Scientist: The target is a RelE/ParE-family toxin from Brevundimonas, and the binder is a nanobody.
Target sequence, numbered from its first residue: MNIVSIKNKAVQALFDGADPAKVKGLAPAVAKKIHQQMSFLEAADTIKKVADSFANWKVHELTPRYPGKWSLTVTGNWRLTFYLDKATGEITDMDYEDYH
Starting nanobody, also numbered straight along the chain: QVQLVESGGGPVEAGGSLRLSCAASGRTDSIAAMAWFRQAPGKEREFLSVLFWINDFTSIADSVKGRFTMSRDPAKITVYLQMNGLKPEDTAVYYCAASRRYGLRIKRGGGETVDWGQGTQVTVSS

Folding the sequences together gives this model.
């Protein structure tokens, strides 16, 4: 799939090649996990392939409230979220969110 | 750094099969992913496949899906590209790449954390 836009500044820095150990606003272990998640999202053809390969990431669509919005578990209540156009494979508005 | 040596290329008849190998040496403990690319004469380097070491997660480019498969040796840092149903348009230099980070954007041509092999020639004749 193809990451087109990112809302979170720290996640954007990782995508742009920042060292995960040096990203402001993220603990190194968290930054490494997000970097890994972005890598597999870029490599995979479908979200189902990511879901099937990484059960512990609890990949799911946030239906019915946010159709087309997807969530991956990063740590604790924190999630990597994004919108996915299944027809194009484009990922937009990627963010790092706390889910209470 | 990491040294990569591709092998198994050569001439092959159309419809034939080849198995390419890429052996890694040097600082191989930091490798997170390995990938195959090819470059035909006068064309840009094309991504073919990637394998992630942590769980053998594999992705294959649509252009070769169903004909090419990527695998690894469980005992050593070596990856394979099995190429079946070869066509003249598959003629290219085939490159192995290794990423020391989780291969983020490896499909887009890698970054400073990617090491490249010297390539192996595959020539498919009619």
């Amino acid at each position: 799939m193809n990451i087109v836009s990112i809302k979170n500044k720290a996640v954007q820095a990782l995508f742009d090649g920042a060292d995960p150990a040096k990203v402001k606003g993220l603990a190194p272990a968290v930054a490494k996990k997000i970097h890994q998640q972005m890598s597999f999202l870029e490599a995979a053809d479908t979200i189902k392939k990511v879901a099937d390969s990484f059960a512990n990431w609890k990949v799911h669509e946030l239906t019915p409230r946010y159709p087309g919005k997807w969530s991956l578990t990063v740590t604790g209540n924190w999630r990597l979220t994004f919108y996915l156009d299944k027809a194009t494979g484009e990922i937009t508005d990627m963010d790092y969110e706390d889910y209470h | 750094q990491v040294q990569l040596v591709e092998s198994g290329g050569g001439p092959v008849e159309a419809g034939g099969s080849l198995r390419l190998s890429c052996a890694a040496s040097g600082r191989t403990d930091s490798i997170a992913a390995m990938a195959w690319f090819r470059q035909a004469p006068g064309k840009e380097r094309e991504f073919l496949s990637v394998l992630f070491w942590i769980n053998d997660f594999t992705s294959i480019a649509d252009s070769v899906k169903g004909r090419f498969t990527m695998s690894r040796d469980p005992a050593k840092i070596t990856v394979y590209l099995q190429m079946n149903g070869l066509k003249p348009e598959d003629t290219a230099v085939y490159y192995c790449a290794a990423s020391r980070r989780y291969g983020l954007r490896i499909k887009r041509g890698g970054g400073e954390t990617v090491d490249w092999g010297q390539g192996t020639q595959v020539t498919v004749s009619s």
No experiment stands behind anything we discuss: the structures and the effects on binding are all computed.

Scientist: Take F57Y/R108E first. Would this pair hurt how the nanobody sticks to the target?

Colleague: Yes, it's predicted to hurt. Phe57, in CDR2, nestles against the target's Phe40, Ala43, Ala44, Lys49 and Ser53. Arg108, in CDR3, hydrogen-bonds to the target's Asn2 and the backbone of Ile3, and forms a salt bridge with its Glu42. The model finds no reliable placement for the variant, so the new contacts are unknown. A likely factor is that Glu108 would face Glu42 with like charge, though the pair can't be separated.

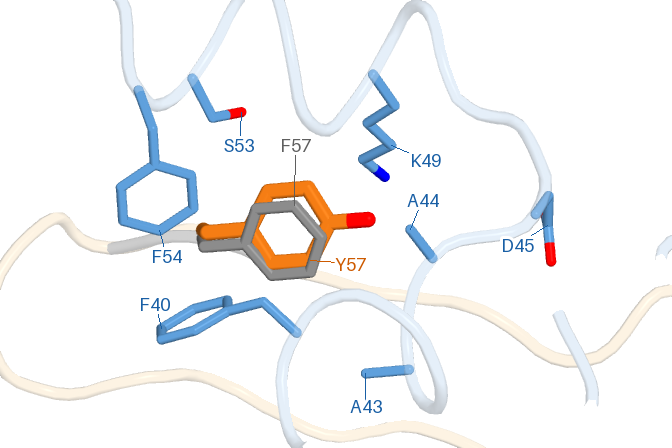
F57Y laid onto the earlier design's pose, with the old side chain in gray, the new one in orange and target residues including Phe40, Ala43, Ala44 and Lys49 in blue. Each close-up shows one of several predicted models, with close polar atoms joined by dashes; the text goes by what most predictions agree on, which may be fewer bonds.

Scientist: Back to the starting design, then. With K107Y/R108F, both in CDR3, is predicted binding to the target higher or lower?

Colleague: Lower. In the template, Lys107's side chain hydrogen-bonds to the backbone of the target's Glu42 and rests on Ala43, next to Arg108's salt bridge with Glu42. The variant's own pose is too uncertain to read. My inference is that two neutral aromatics give up the positive charge that suits Glu42.

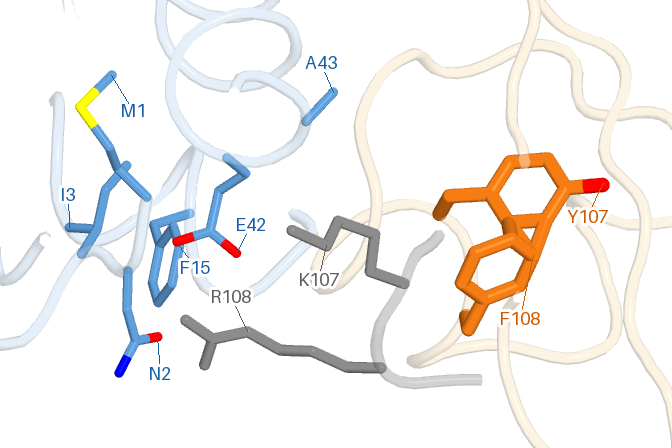
K107Y and R108F laid onto the earlier design's pose, near the target's Asn2, Ile3, Glu42 and Ala43.

Scientist: My colleague thinks F52I/G103I/T113F binds more poorly than the template. Is that true?

Colleague: Your colleague is right, as far as the predictions go. Phe52, in CDR2, lies against the target's Ser39, Phe40 and Ala43. In CDR3, Gly103 only grazes Ser39 and Thr113 has no steady contact. No dependable pose emerges for the variant. Ile52 would lose the flat aromatic ring, which may matter beside Phe40, but three substitutions came together and none can be singled out.

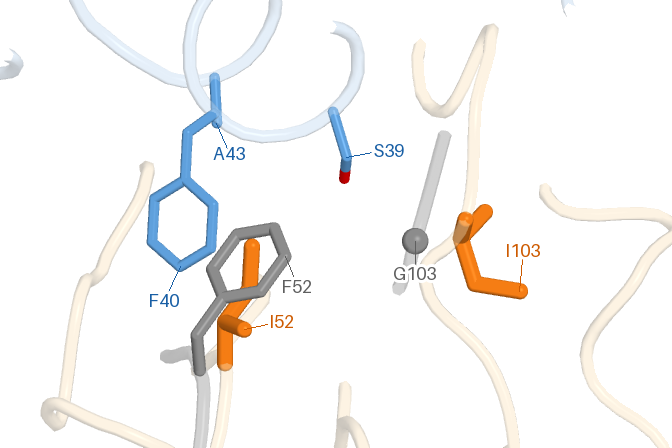
F52I and G103I beside the target's Ser39, Phe40 and Ala43.

Scientist: Still on the starting design, does R101Y in CDR3 improve complementarity with the target?

Colleague: Yes, predicted binding improves, and this substitution acts alone. The contacts don't explain it well: Arg101 packs against the target's His35, while Tyr101 is modelled as only brushing it. Perhaps an aromatic, uncharged side chain simply suits this patch better than a long charged one. R101Y joins the template.

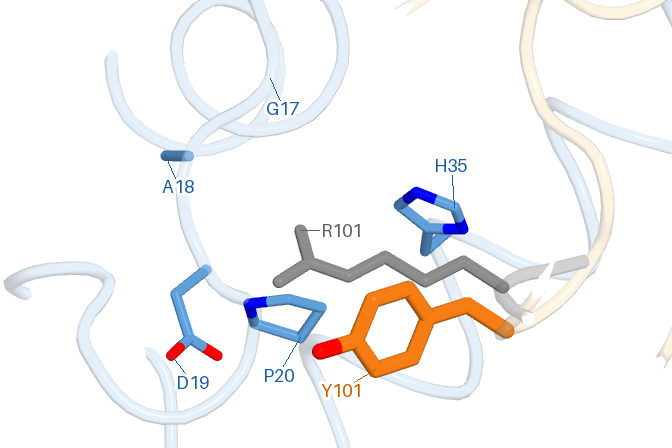
R101Y near the target's Pro20 and His35.

Scientist: With Tyr101 in place, how would T58W/L104Q fare against the target?

Colleague: Likely much worse than the template. Thr58, in CDR2, makes a backbone hydrogen bond to the target's Lys49. Leu104, in CDR3, sits among Phe15, His35, Met38 and Ser39, with a backbone hydrogen bond to Ser39. The variant has no pose worth trusting. Polar Gln104 is probably a poor match for the greasy surroundings of Phe15 and Met38, though Trp58 may share the blame.

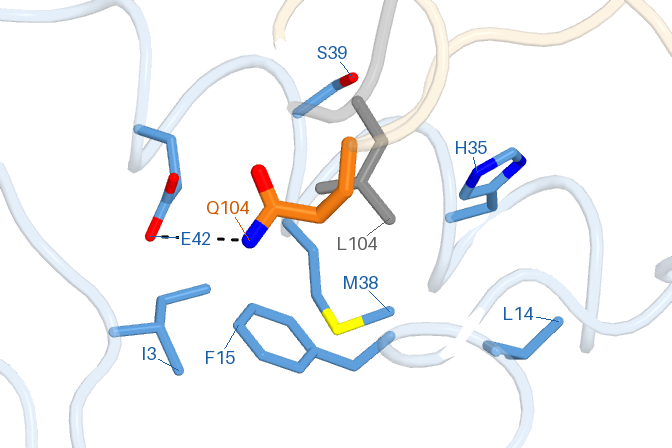
L104Q among the target's Phe15, His35, Met38 and Ser39.

Scientist: What about F52L/L104Y on the same template? Would it hurt?

Colleague: Yes, badly, by prediction. Phe52 covers the target's Ser39, Phe40 and Ala43, and Leu104 fills the spot by Phe15, His35, Met38 and Ser39. The new arrangement can't be modelled with confidence. Tyr104 is bulkier than Leu and carries a hydroxyl, so it may not fit where Leu did. The loss of the Phe52 ring could contribute too.

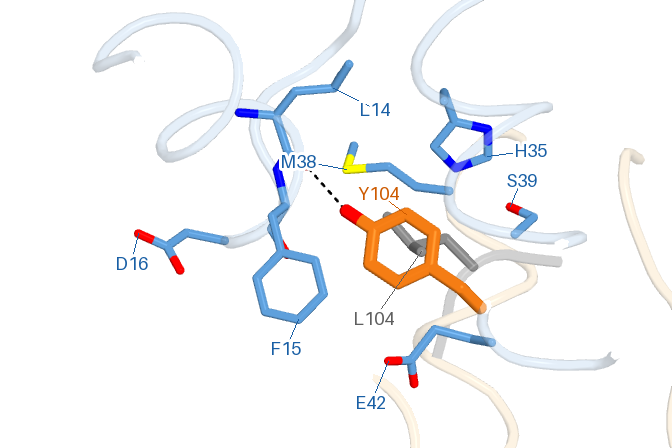
L104Y near the target's Phe15, His35, Met38 and Ser39.

Scientist: And V50P/F52P, both in CDR2: higher or lower binding?

Colleague: Far lower, according to the model. Val50 just touches the target's Ala43, so the more obvious loss is Phe52's packing on Ser39, Phe40 and Ala43. The variant's pose is unreliable. Proline is small and rigid, so it can't replace the aromatic surface and may also disturb the loop. The two positions weren't tried separately.

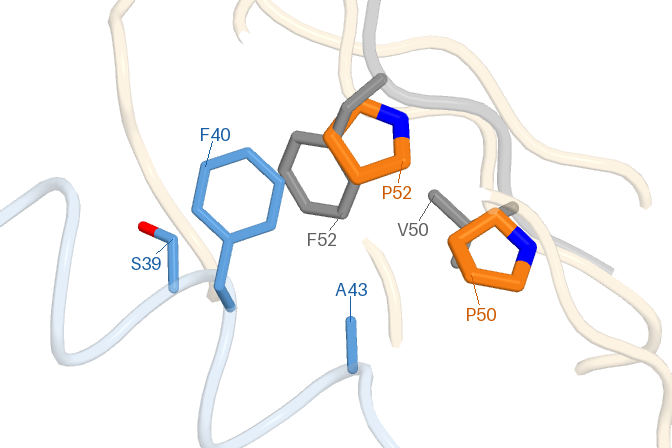
V50P and F52P laid onto the earlier design's pose, near the target's Ser39, Phe40 and Ala43.

Scientist: The template still differs from the start only by R101Y. Does W53F/R105K bind more poorly than it does?

Colleague: No, it is predicted to bind more strongly. Residue 53, in CDR2, has no steady target contact as Trp or Phe. In CDR3, Arg105 merely skims the target's Phe15, whereas Lys105 packs on it and its side chain hydrogen-bonds to its backbone. Ile54 also gains packing on Phe40, and Lys107 gains packing on Ala43 and a side-chain hydrogen bond to that residue's backbone. The shorter Lys, still positive, may simply settle better here. Both substitutions carry forward.

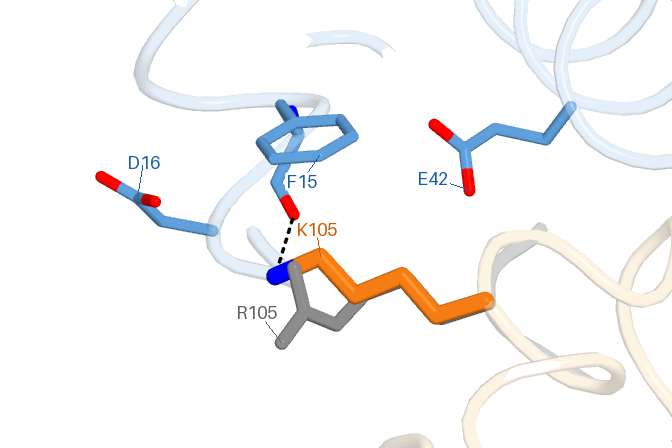
R105K near the target's Phe15, Asp16 and Glu42.

Scientist: On that updated template, does Y101E/L104Q improve the fit?

Colleague: No, predicted binding worsens sharply. Tyr101 now packs on the target's Pro20 and His35, and Leu104 keeps its place by Phe15, His35, Met38 and Ser39. The variant's contacts can't be read confidently. Both changes put polar groups where the template has ring or greasy contact, which is the probable problem, but their shares are unknown.

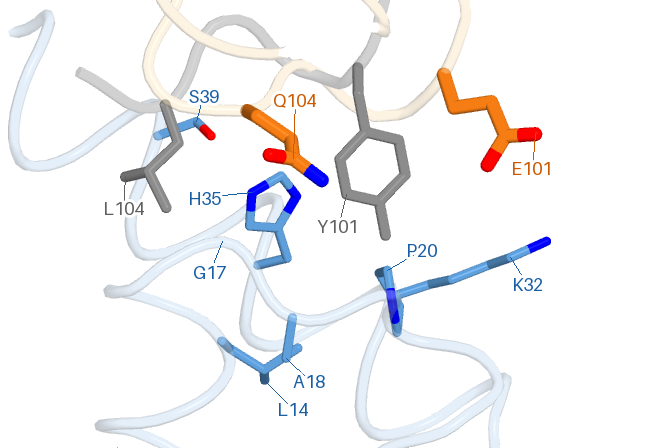
Y101E and L104Q near the target's Pro20, Lys32, His35 and Ser39.

Scientist: How would N55F/Y101S fare, one change in CDR2 and one in CDR3?

Colleague: Likely worse than the template, despite some new contacts. Asn55 lightly touches the target's Phe40, Ser53 and Phe54; Phe55 packs on Gln36, Phe40 and Phe54. Ser101 swaps Tyr's packing on Pro20 and His35 for a backbone hydrogen bond to His35, and Tyr102 gains packing on Lys32. Against that, Ile54 loses Phe40 and Thr58 loses its backbone hydrogen bond to Lys49. Bulky Phe55 may be displacing its neighbours, though Y101S could be equally at fault.

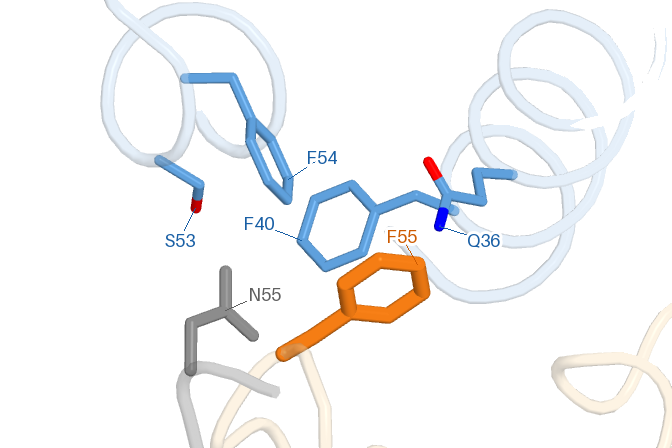
N55F near the target's Gln36, Phe40, Ser53 and Phe54.

Scientist: Next is T58I/G103P on the same template. Would it hurt?

Colleague: No, it should help, by prediction. Ile58 keeps the backbone hydrogen bond to the target's Lys49, and Pro103 still only grazes Ser39. Elsewhere, Asn55's side chain now hydrogen-bonds to the backbone of Ser53, Ser59 packs on Ala43 and Tyr102 packs on Phe40, while Leu104 loses its backbone hydrogen bond to Ser39. Proline is stiffer than glycine and may steady CDR3, but that is a guess, and Ile58 may matter as much. Both stay.

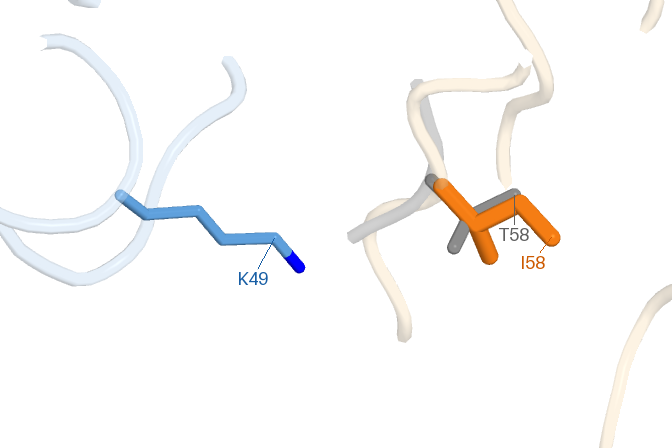
T58I near the target's Lys49.

Scientist: With Ile58 and Pro103 in the template, is binding higher or lower after F52L/F57D/Y102Q?

Colleague: Much lower, the predictions say. Phe52 and Phe57 in CDR2 and Tyr102 in CDR3 all pack on the target's Phe40. The CDR2 pair also covers Ala43, and Tyr102 adds a backbone hydrogen bond to Ser39. The variant yields no trustworthy pose. Removing three aromatic rings around Phe40 at once is the likely trouble, with no way to rank them.

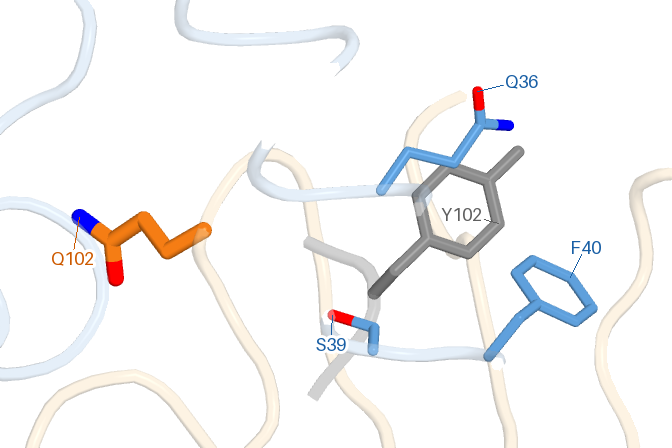
Y102Q laid onto the earlier design's pose, near the target's Gln36, Ser39 and Phe40.

Scientist: My colleague expects R108Y alone to bind more poorly. Do you agree?

Colleague: Yes, the model sides with your colleague. Arg108 hydrogen-bonds to the target's Asn2 and the backbone of Ile3, and forms a salt bridge with Glu42. Tyr108 has only slight contact with Asn2 and Glu42. Here the neutral ring apparently doesn't make up for the lost charge pairing.

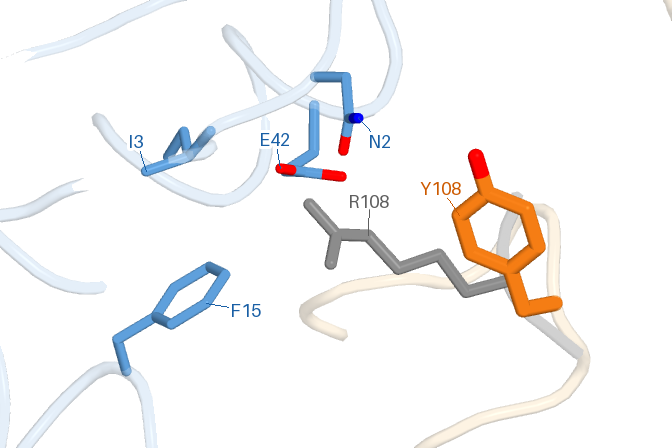
R108Y near the target's Asn2, Ile3, Phe15 and Glu42.

Scientist: So Arg108 stays for now. Does N55D, again a single substitution, improve complementarity?

Colleague: No, it is predicted to weaken binding. Asn55's side chain hydrogen-bonds to the backbone of the target's Ser53; Asp55 loses that and packs on Phe54 instead. Leu104 also trades His35 for Glu42. A negative charge against aromatic Phe54 is probably a poor exchange.

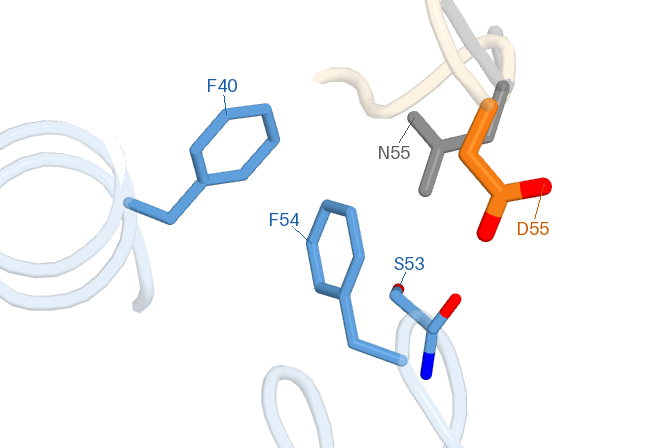
N55D near the target's Phe40, Ser53 and Phe54.

Scientist: How would P103L/L104F, neighbours in CDR3, fare against the template?

Colleague: Likely far worse, and the contacts don't show why. Leu103 grazes the target's Ser39 just as Pro103 does. Phe104 keeps Phe15, His35 and Met38, adds Ser39 and Glu42, and makes a backbone hydrogen bond to Ser39. Asn55 does lose its hydrogen bond to Ser53's backbone. Perhaps Phe is too large for a place that holds Leu comfortably, but losing Pro103 could matter as well.

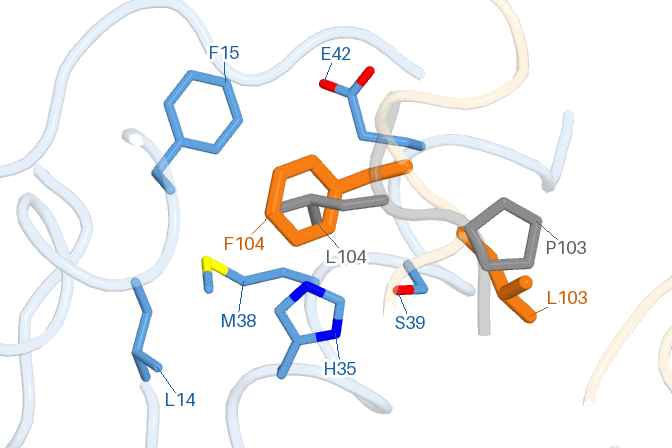
P103L and L104F near the target's Phe15, His35, Met38, Ser39 and Glu42.

Scientist: Would I54A/F57Y, both in CDR2, hurt binding to the target?

Colleague: Yes, the predicted loss is large. Ile54 packs on the target's Phe54, while Ala54 barely reaches Gln36. Tyr57 keeps Phe40, Ala44 and Lys49 but gives up Ala43, and Ile58 loses its backbone hydrogen bond to Lys49. Ala is probably too small to cover Phe54, though Tyr57 may contribute.

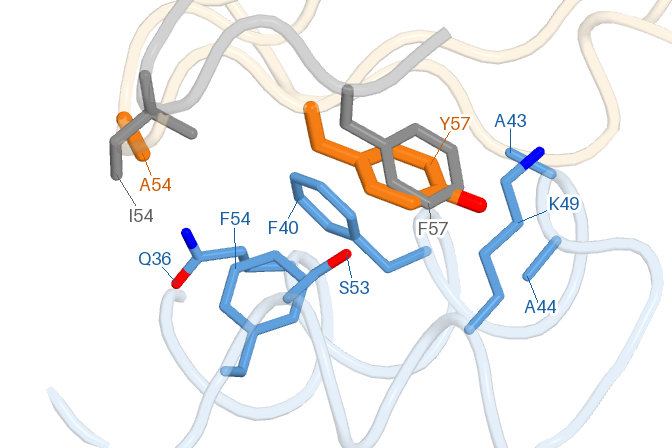
I54A and F57Y near the target's Gln36, Phe40, Ala43, Lys49 and Phe54.

Scientist: Same two-residue stretch, different change: is binding higher or lower with I54L/N55G?

Colleague: Higher, by prediction. Leu54 packs on both Phe40 and Phe54 of the target, and Gly55 makes a backbone hydrogen bond to Lys49. Phe57 now also reaches Val50, Ser53 and Phe54. There are losses: Ile58's backbone hydrogen bond to Lys49, Ser59's side-chain bond to the backbone of Ala43, and the salt bridge from framework Lys65 to Asp45. The broader greasy contact seems to outweigh them. Both substitutions join the template.

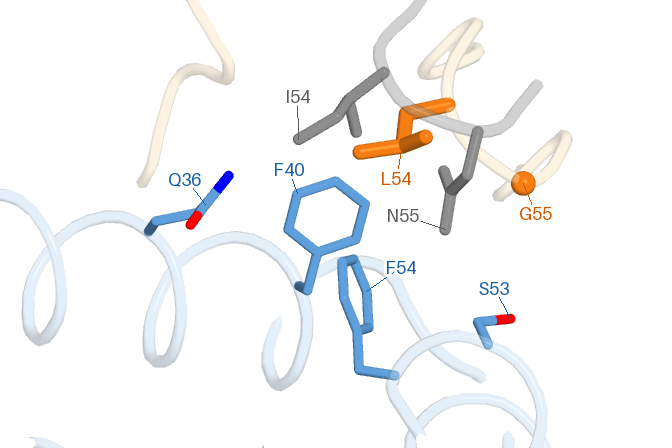
I54L and N55G near the target's Gln36, Phe40, Ser53 and Phe54.

Scientist: Now R108Y returns, on this new template, as A32K/R108Y/V114D. Does it bind more poorly?

Colleague: No, stronger binding is predicted this time. Arg108 had a salt bridge with the target's Glu42 and a hydrogen bond to Ile3's backbone. Tyr108 now hydrogen-bonds to Asn2 and Glu42 and packs on Glu42, rather than just touching them. Leu104 also picks up Ser39. Residues 32, in CDR1, and 114, in CDR3, have no steady target contact before or after. Tyr seems acceptable when its polar contacts form, but whether the altered CDR2 or the two companions make the difference is unresolved. All three carry forward.

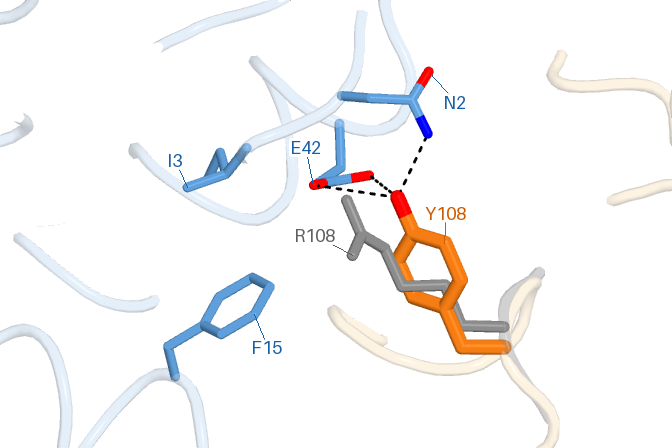
R108Y near the target's Asn2, Ile3, Phe15 and Glu42.

Scientist: With those in the template, does S59A/Y102S improve the fit?

Colleague: No, it worsens markedly in the model. Ala59 packs on the target's Ala43, which Ser59 only touched, and Lys65 regains its salt bridge with Asp45. But Tyr102 gives up its packing on Phe40 and backbone hydrogen bond to Ser39, and Ser102 just skims His35, Gln36 and Ser39. Gly55 loses its backbone bond to Lys49, and Phe57 loses Val50 and Ser53. Small Ser102 probably can't replace the Tyr ring, with S59A's share unknown.

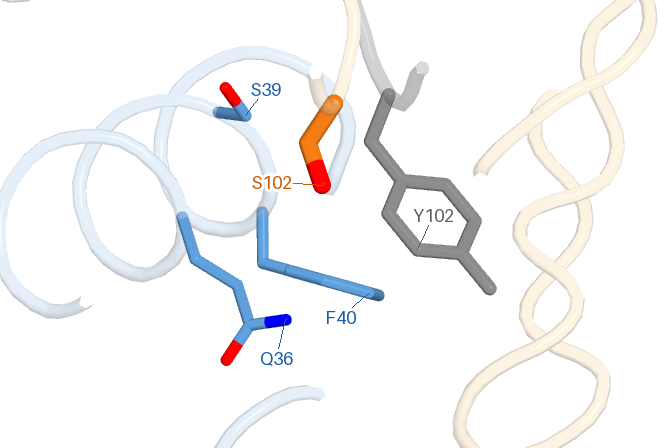
Y102S near the target's Gln36, Ser39 and Phe40.

Scientist: Which design comes out on top overall?

Colleague: The template that last variant was compared with. It is predicted to bind far better than the starting nanobody, and carries A32K/W53F/I54L/N55G/T58I/R101Y/G103P/R105K/R108Y/V114D.
Best design: QVQLVESGGGPVEAGGSLRLSCAASGRTDSIKAMAWFRQAPGKEREFLSVLFFLGDFISIADSVKGRFTMSRDPAKITVYLQMNGLKPEDTAVYYCAASRYYPLKIKYGGGETDDWGQGTQVTVSS

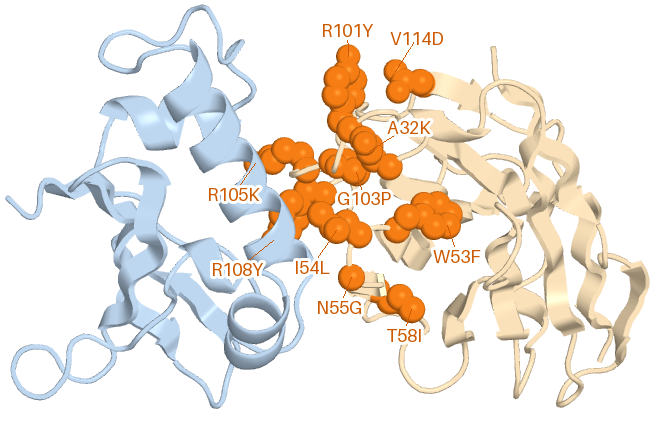
The whole final complex, with the target in pale blue, the binder in pale orange and the side chains that differ from the start as orange spheres.

Scientist: So what does this target want from a binder?

Colleague: The predictions favor a greasy, aromatic centre with a polar, partly charged edge. For the centre, keep Phe52 and Phe57 in CDR2 and Tyr102 in CDR3 around the target's Phe40. Every replacement tried there scored worse, though always alongside other changes. Leu at 54 is favored over Ala for covering Phe40 and Phe54, and small Gly55 beside it does well; Asp55 alone is unfavorable.

In CDR3, keep Leu104 by the target's Phe15, His35 and Met38. Gln, Tyr and Phe all came with large predicted losses, again in combinations. Tyr101 is the clearest single gain, even if its contacts don't fully say why.

At the edge, Lys105 suits Phe15, and Lys107 suits Glu42, where it forms a salt bridge in the final model. Position 108 depends on context: Arg pairs with Glu42, and Tyr works only in the later combination, where it hydrogen-bonds to Asn2 and Glu42. Avoid negative charge facing Glu42, polar or oversized side chains at 104, and proline at 50 and 52. And don't just count contacts: Phe104 and Phe55 both gained some in variants predicted to bind worse.